How does a small protein get hold of a surface made mostly of beta strands? Such a site presents backbone groups that can form hydrogen bonds, along with nonpolar side chains set among charged ones, and a binder has to accommodate them all at close range. The target here is a putative viral deoxyuridine 5'-triphosphate nucleotidohydrolase, and the binder is a 71-residue minibinder. Every structure and every effect on binding described here is computed, not measured.

Target sequence: MSLISYNGLIKLIEQGIIDAPFENVNGASIDITLDEGFMIESKTNTNPVKLKNKETPCMVHVEGKSLVLPPKEFCLASSAETFNLPNNIAAEYKLKSSLARSGLQHMLAGWCDPGWYGSKLTLEFYNTLNFTELEIEAGMKIGQIVFYECEPVPDDNSYAAKGQYNNQSGVTGSKGVR

Starting binder: MKVSLKYTLKEDGTISLPPEVVVDDDNKNVEVTVKYHPDDKTVEIIIKDGDKKKTVEIPAIKDAKVIVELD

Predicted starting complex, target first:
Amino acid sequence: MSLISYNGLIKLIEQGIIDAPFENVNGASIDITLDEGFMIESKTNTNPVKLKNKETPCMVHVEGKSLVLPPKEFCLASSAETFNLPNNIAAEYKLKSSLARSGLQHMLAGWCDPGWYGSKLTLEFYNTLNFTELEIEAGMKIGQIVFYECEPVPDDNSYAAKGQYNNQSGVTGSKGVR
Amino acid sequence: MKVSLKYTLKEDGTISLPPEVVVDDDNKNVEVTVKYHPDDKTVEIIIKDGDKKKTVEIPAIKDAKVIVELD
């Protein structure tokens, strides 16, 4: 696997692999912006969510361009950018350092397999602060995405053939563990 | 059926009423109640459609447009 740097990243955008603007390209990453629309946990009186049984917690959609995330609360959000990864390109999301220093945590689930296509990236955030609300707003740069070139994954084993989260046009809740 | 509602939680703990409610199924007559629980820091949304009732409780966010699905 080789890390794709500036000139290669420009070519990825030109090829439609990601629809980011050219000004978002850094030396070895592309800045990712936040889209509108969020999901938050709904309190229920159910027993523990049994992840092995593909059960998922109750989530509620919240429309809007911003979310004021209370202390110690979790949300799902979405990238504004759409990804169309060919079978020889993988990607990895990283939260911006300035946001992490402000107490916003991203759950470490930012790996994008080759063949994942037609989709915005769902992002998982947690406000680690005890006292302070954090407002996130559509259009802000929320992180950066790193791309790797690899030996092509065969078509019948790629994310396009086997993945759960292709063609995601916005924030998407868990479909359960496979 | 999807019920879309907007509420505002004021600094004094009151909910702005009436809540703006949009239903995706004709001129359905749904009753919506929104309650703030200050001890839990949650907002409870109760939707009644005839003899059907659904309750959703979420963290207390100040301004929200929430979409609730009923069967």

In the starting model, the binder's fifth strand runs past the target's I40, S42, K43, V60 and E73, while its sixth strand makes backbone hydrogen bonds with the target's H61 and E63. Each trial makes one replacement in the binder and is compared with the parent, the best design up to that point.

Assuming the E57->Q variant were built, would it be expected to beat the starting design at binding the target? Most likely, yes. The binder's E57, in the fifth strand, rests against the target's K43 and pairs with it backbone to backbone. Glutamine keeps both contacts and adds a backbone hydrogen bond to the target's S42. Elsewhere, the binder's D40 forms a salt bridge with K43, and its V56 takes over from V66 against the target's V60. The glutamate had no salt bridge to lose, and a neutral residue may let the strand settle more closely. This variant becomes the parent.

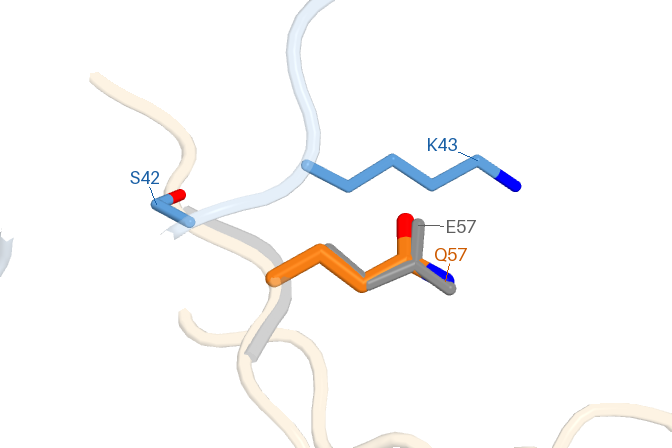
E57->Q beside the target's S42 and K43, with the old side chain gray, the new one orange and target residues blue. Only one of the repeated predictions is pictured each time, with dashes for its possible hydrogen bonds; a bond that most other predictions lack is treated as absent in the text.

Is the P59->K variant predicted to be the better binder here? No, it is predicted to be comparable. Proline, further along the fifth strand, lies against the target's E73. Lysine does the same, without forming the salt bridge that the opposite charges might suggest. The binder's V66 regains the target's V60, while its D40 loses the bridge to K43. The parent keeps P59.

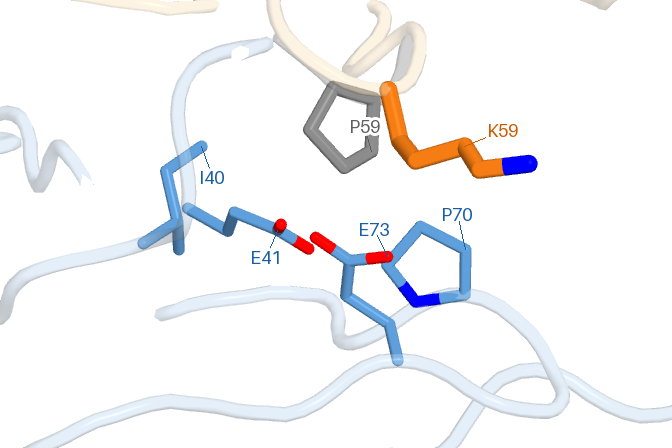
P59->K with the target's I40, E41, P70 and E73.

What is P59->T likely to do to binding? It is predicted to enhance it. The contact at this position moves from the target's E73 to its nonpolar P70 ring. The binder's V56 and I61 also gain contacts with the target's S42 and V62, respectively, although D40 and Q57 ease away from the K43 side chain. Removing proline seems insufficient as an explanation, since lysine brought no gain, so threonine's fit against a nonpolar neighbor may be what helps. T59 joins Q57 in the parent.

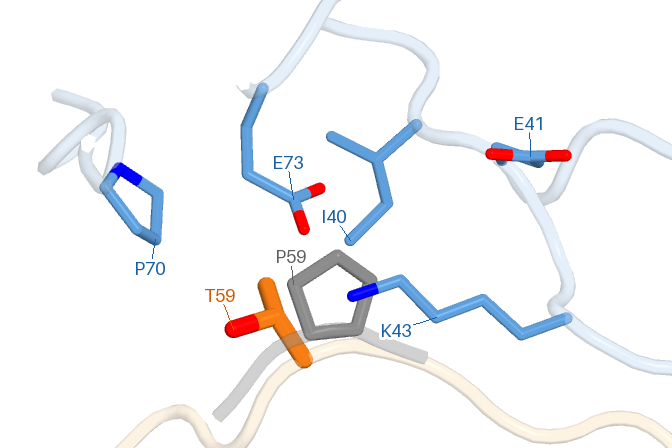
P59->T with the target's I40, E41, K43, P70 and E73.

If the Q57->D variant were built, would it be expected to outdo the parent? Probably not; it would fall far short. Glutamine holds backbone hydrogen bonds with the target's S42 and K43, whereas with aspartate the model finds no reliable placement for the binder. Aspartate favors strands poorly and puts a negative charge close to the backbone, either of which could upset the pairing despite the nearby lysine. Q57 stays.

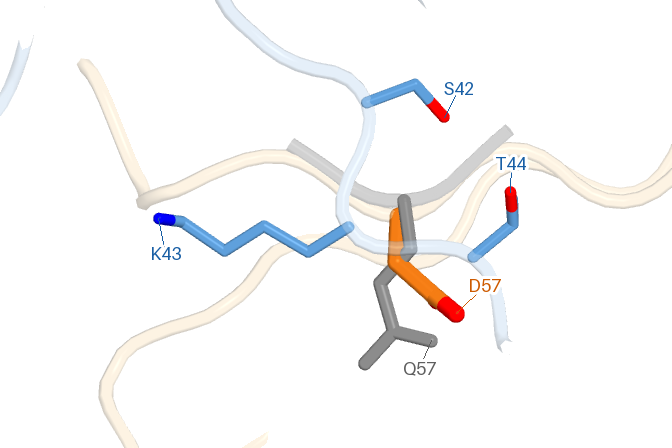
Q57->D with the target's S42, K43 and T44.

Is V56->T predicted to give the better binder? No, it is predicted to be much worse. Valine, in the fifth strand, nestles against the target's S42 and V60. Threonine is nearly the same shape, but it leaves V60 and hydrogen bonds to S42, and the binder's Q57 loses its own bond to that serine. New hydrogen bonds from the binder's T59 to the target's K43 and E73 do not compensate. The hydroxyl may draw the strand into a poorer arrangement, so extra polar contacts need not mean a better interface. V56 stays.

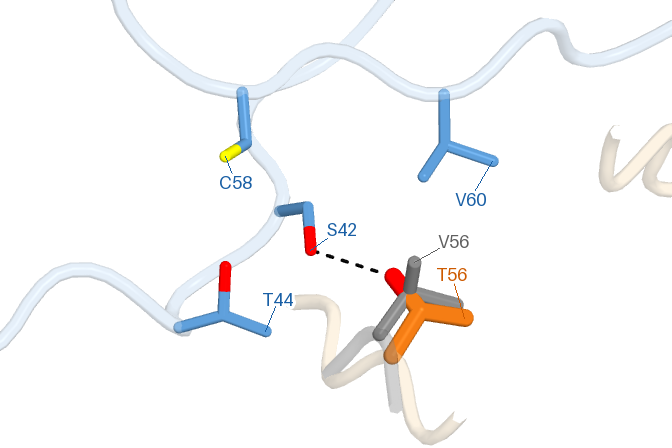
V56->T with the target's S42, T44, C58 and V60.

What is L70->M likely to do to binding? It should improve it, by the prediction. Neither leucine nor methionine at this sixth-strand position makes lasting contact with the target, and the only addition is between the binder's V66 and the target's V62. The more flexible side chain might adjust how the strand sits, but the contacts do not really explain the gain. M70 is carried forward.

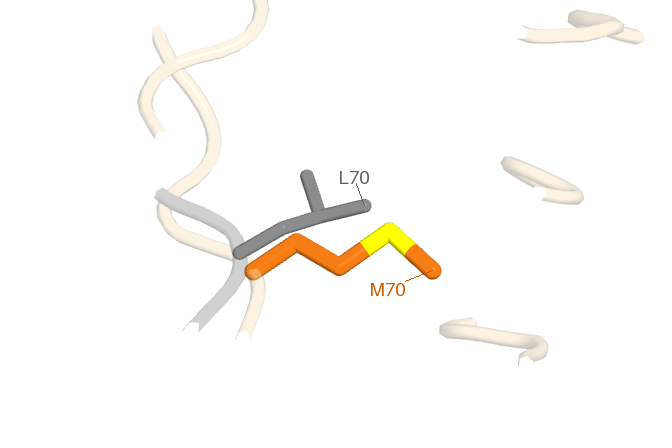
L70->M, with no target residue close enough to be drawn.

Would the T59->F variant, if made, be expected to bind the target better than the parent? Most likely, yes. Threonine reaches only the target's P70, while phenylalanine spreads across I40, L67, L69, P70 and E73. An aromatic ring plausibly suits this largely nonpolar patch because it shields a broad area from water. The binder's T42 also meets the target's K43. The predicted gain comes even though the binder's K65 loses its salt bridge to the target's E63 and V66 slips off the target's V62. F59 enters the parent.

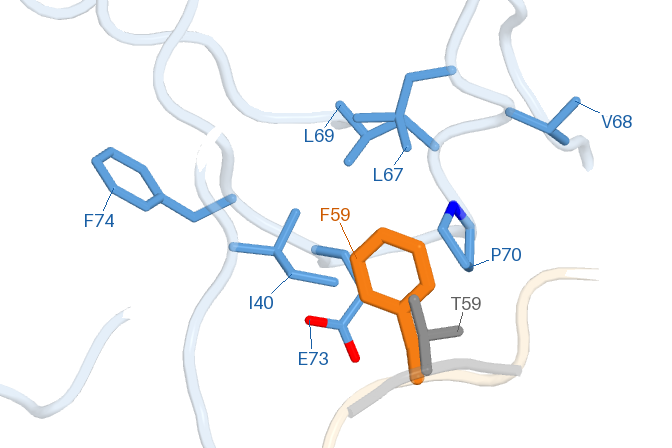
T59->F with the target's I40, L67, V68, L69, P70, E73 and F74.

Is the S16->D variant predicted to be the stronger binder? No, the two are predicted to be about equal. The binder's S16 is in a loop away from the interface, and neither it nor the aspartate engages the target. A charge this remote appears to matter little, and the parent is unchanged.

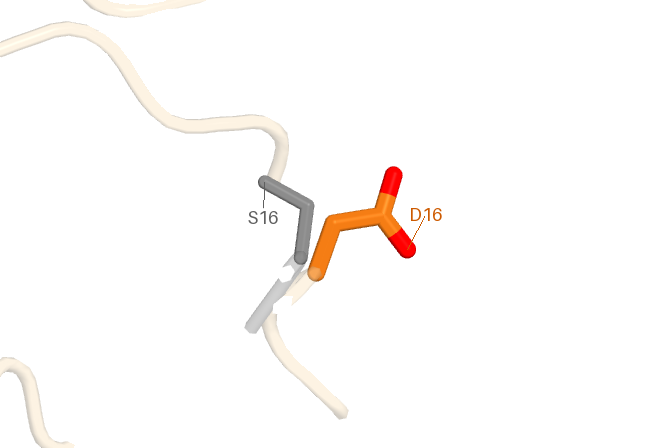
S16->D, which has no target residue near enough to show.

What effect is V56->A predicted to have on binding? Likely little or none. Where valine sits against the target's S42 and V60, alanine only grazes those residues and T44. The binder's K65 recovers its salt bridge with the target's E63, and V66 returns to the target's V62, which may offset the loss. Since shrinking this side chain is tolerated, threonine's penalty probably comes from its hydroxyl more than from lost nonpolar contact. The parent keeps V56.

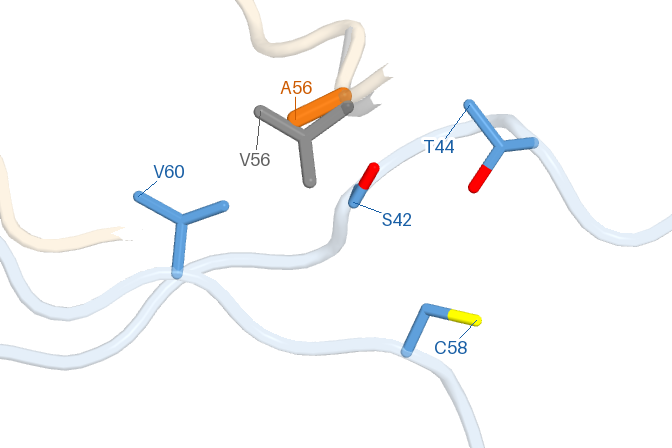
V56->A with the target's S42, T44, C58 and V60.

Assuming the I58->D variant were built, would it be expected to beat the parent? Probably not; it would trail by a wide margin. The binder's I58, in the fifth strand, fits against the target's I40 and V60. With aspartate, the predicted complex becomes too uncertain to assign contacts. Stripping water from a carboxylate is costly, and these hydrocarbon neighbors would presumably offer nothing in return. I58 stays.

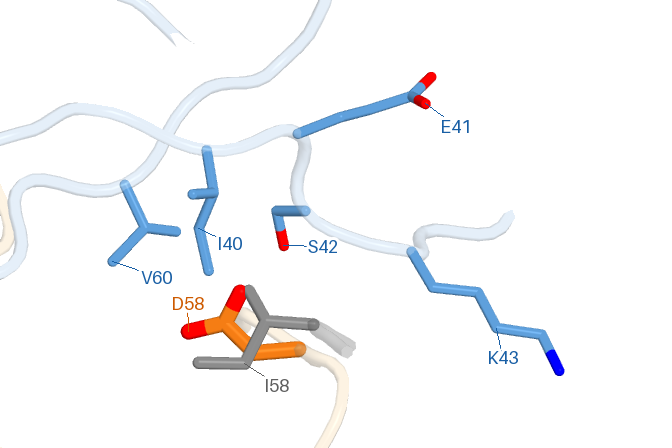
I58->D with the target's I40, E41, S42, K43 and V60.

Is Q57->I predicted to make the better binder? No, it is predicted to be on a par with the parent. Isoleucine preserves glutamine's backbone hydrogen bonds with the target's S42 and K43, and adds side-chain contact with K43 and T44. That extra contact brings no clear benefit, which suggests that the position works mainly through its backbone. The parent keeps Q57.

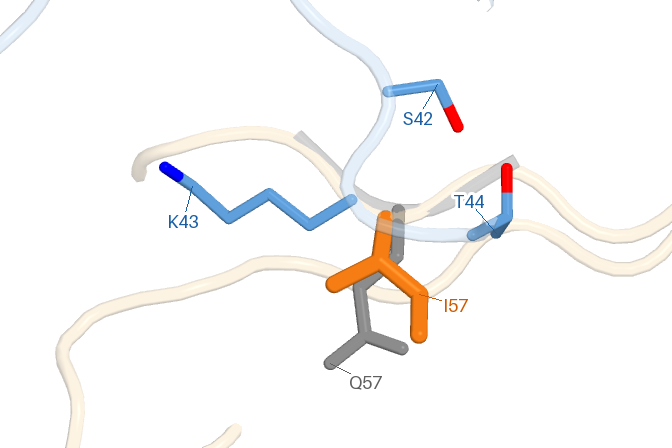
Q57->I with the target's S42, K43 and T44.

What is Q57->V expected to do to binding? Likely nothing of note. Valine also retains the backbone bonds and leans on the target's K43 and T44, and the salt bridge between the binder's K65 and the target's E63 reappears. Glutamine, isoleucine and valine are all uncharged and comfortable in a strand, which may be why they do about equally well while the acidic residues each lose to glutamine. The parent is unchanged.

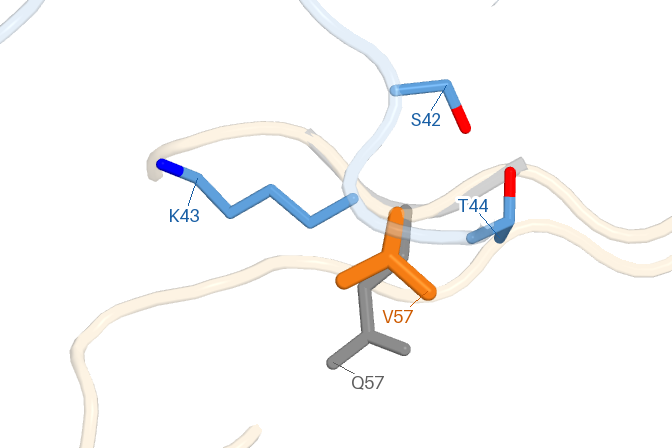
Q57->V with the target's S42, K43 and T44.

If it were made, would the I58->K variant be expected to surpass the parent at binding? Probably not; it would be far behind. Isoleucine's fit against the target's I40 and V60 gives way to a model with no dependable binding position. Lysine has a long hydrocarbon stem, but that apparently cannot make up for its charged tip in this nonpolar spot. I58 remains.

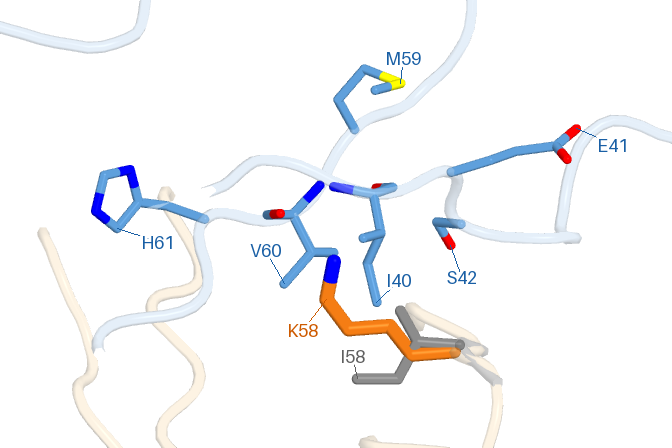
I58->K laid onto the parent's pose, with the target's I40, E41, S42, M59, V60 and H61.

Is the F59->Y variant predicted to be the better binder? No, it is predicted to be worse. Tyrosine keeps phenylalanine's contacts with the target's I40, P70 and E73 and hydrogen bonds to the backbone of V68, but it loses L67 and L69. The binder's D40 and Q57 gain contacts with the target's K43 as T42 lets go of it, and I58 meets the target's S42. Satisfying the hydroxyl may shift the ring off the leucines, a trade that does not seem to pay. F59 stays.

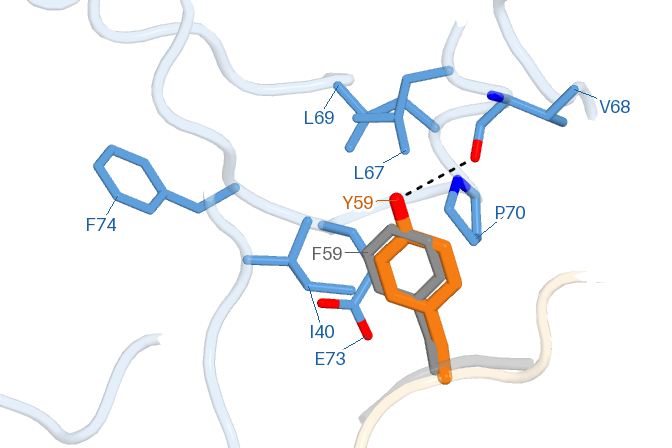
F59->Y with the target's I40, L67, V68, L69, P70, E73 and F74.

What is I58->R likely to do to binding? It is predicted to diminish it greatly. With arginine in place of the isoleucine that meets the target's I40 and V60, the model cannot settle on a bound arrangement. Aspartate and lysine fare the same way, so the likely trouble is charge of either sign against these nonpolar residues. The parent keeps I58.

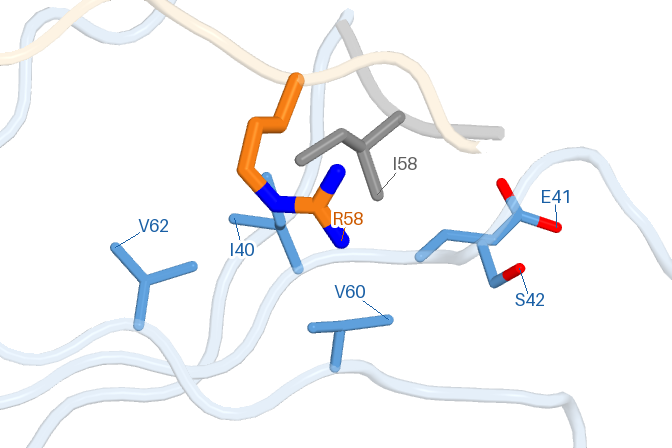
I58->R with the target's I40, E41, S42, V60 and V62.

Assuming the F59->E variant were built, would it be predicted to bind better than the parent? Probably not; it would fall a long way short. The ring that covers the target's I40, L67, L69 and P70 is gone, and no trustworthy complex is predicted. Glutamate would likely leave that patch poorly covered while bringing a negative charge near the target's E73. F59 is retained.

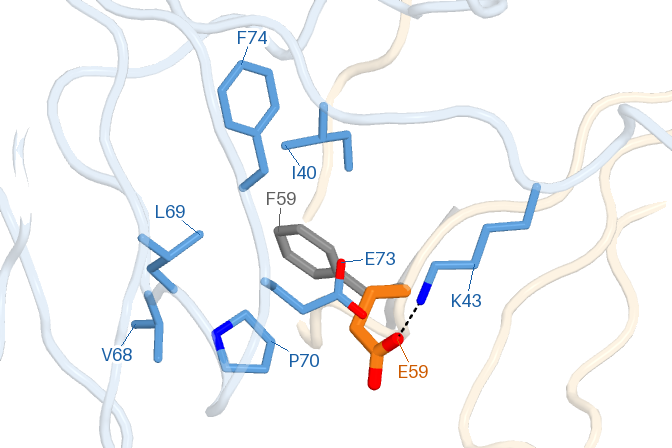
F59->E with the target's I40, K43, V68, L69, P70, E73 and F74.

Which design comes out best overall? It is the one carrying E57->Q, L70->M and P59->F, the last reached by way of threonine. It is predicted to bind far better than the starting design, and its interface is modelled with confidence.

Final binder: MKVSLKYTLKEDGTISLPPEVVVDDDNKNVEVTVKYHPDDKTVEIIIKDGDKKKTVQIFAIKDAKVIVEMD

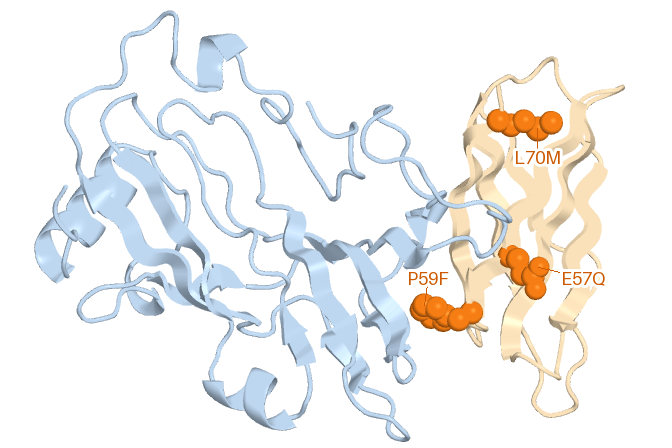
The final complex, with the target pale blue, the binder pale orange and the side chains that differ from the start as orange spheres.

So what does this target want from a binder? The predictions favor backbone pairing supported by nonpolar side chains. The binder's position 57 bonds to the target's S42 and K43 and does best with an uncharged, strand-friendly residue such as glutamine, isoleucine or valine. Positions 65 and 67 pair with the target's E63 and H61, with the binder's I61 and V66 resting on the target's V62 and V60, though none of these is varied in the trials.

Among the binder's side chains, the predictions favor isoleucine at 58 against the target's I40 and V60, and phenylalanine at 59 across the patch formed by I40, L67, L69 and P70. Position 56 accepts valine or alanine, and methionine is preferred to leucine at 70 for reasons that remain unclear. The predictions argue against any charge at 58, acidic residues at 57 or 59, and a hydroxyl added to V56 or F59. Salt bridges at the edge of the interface come and go without tracking the outcome, so they look like a poor exchange for backbone pairing or nonpolar fit.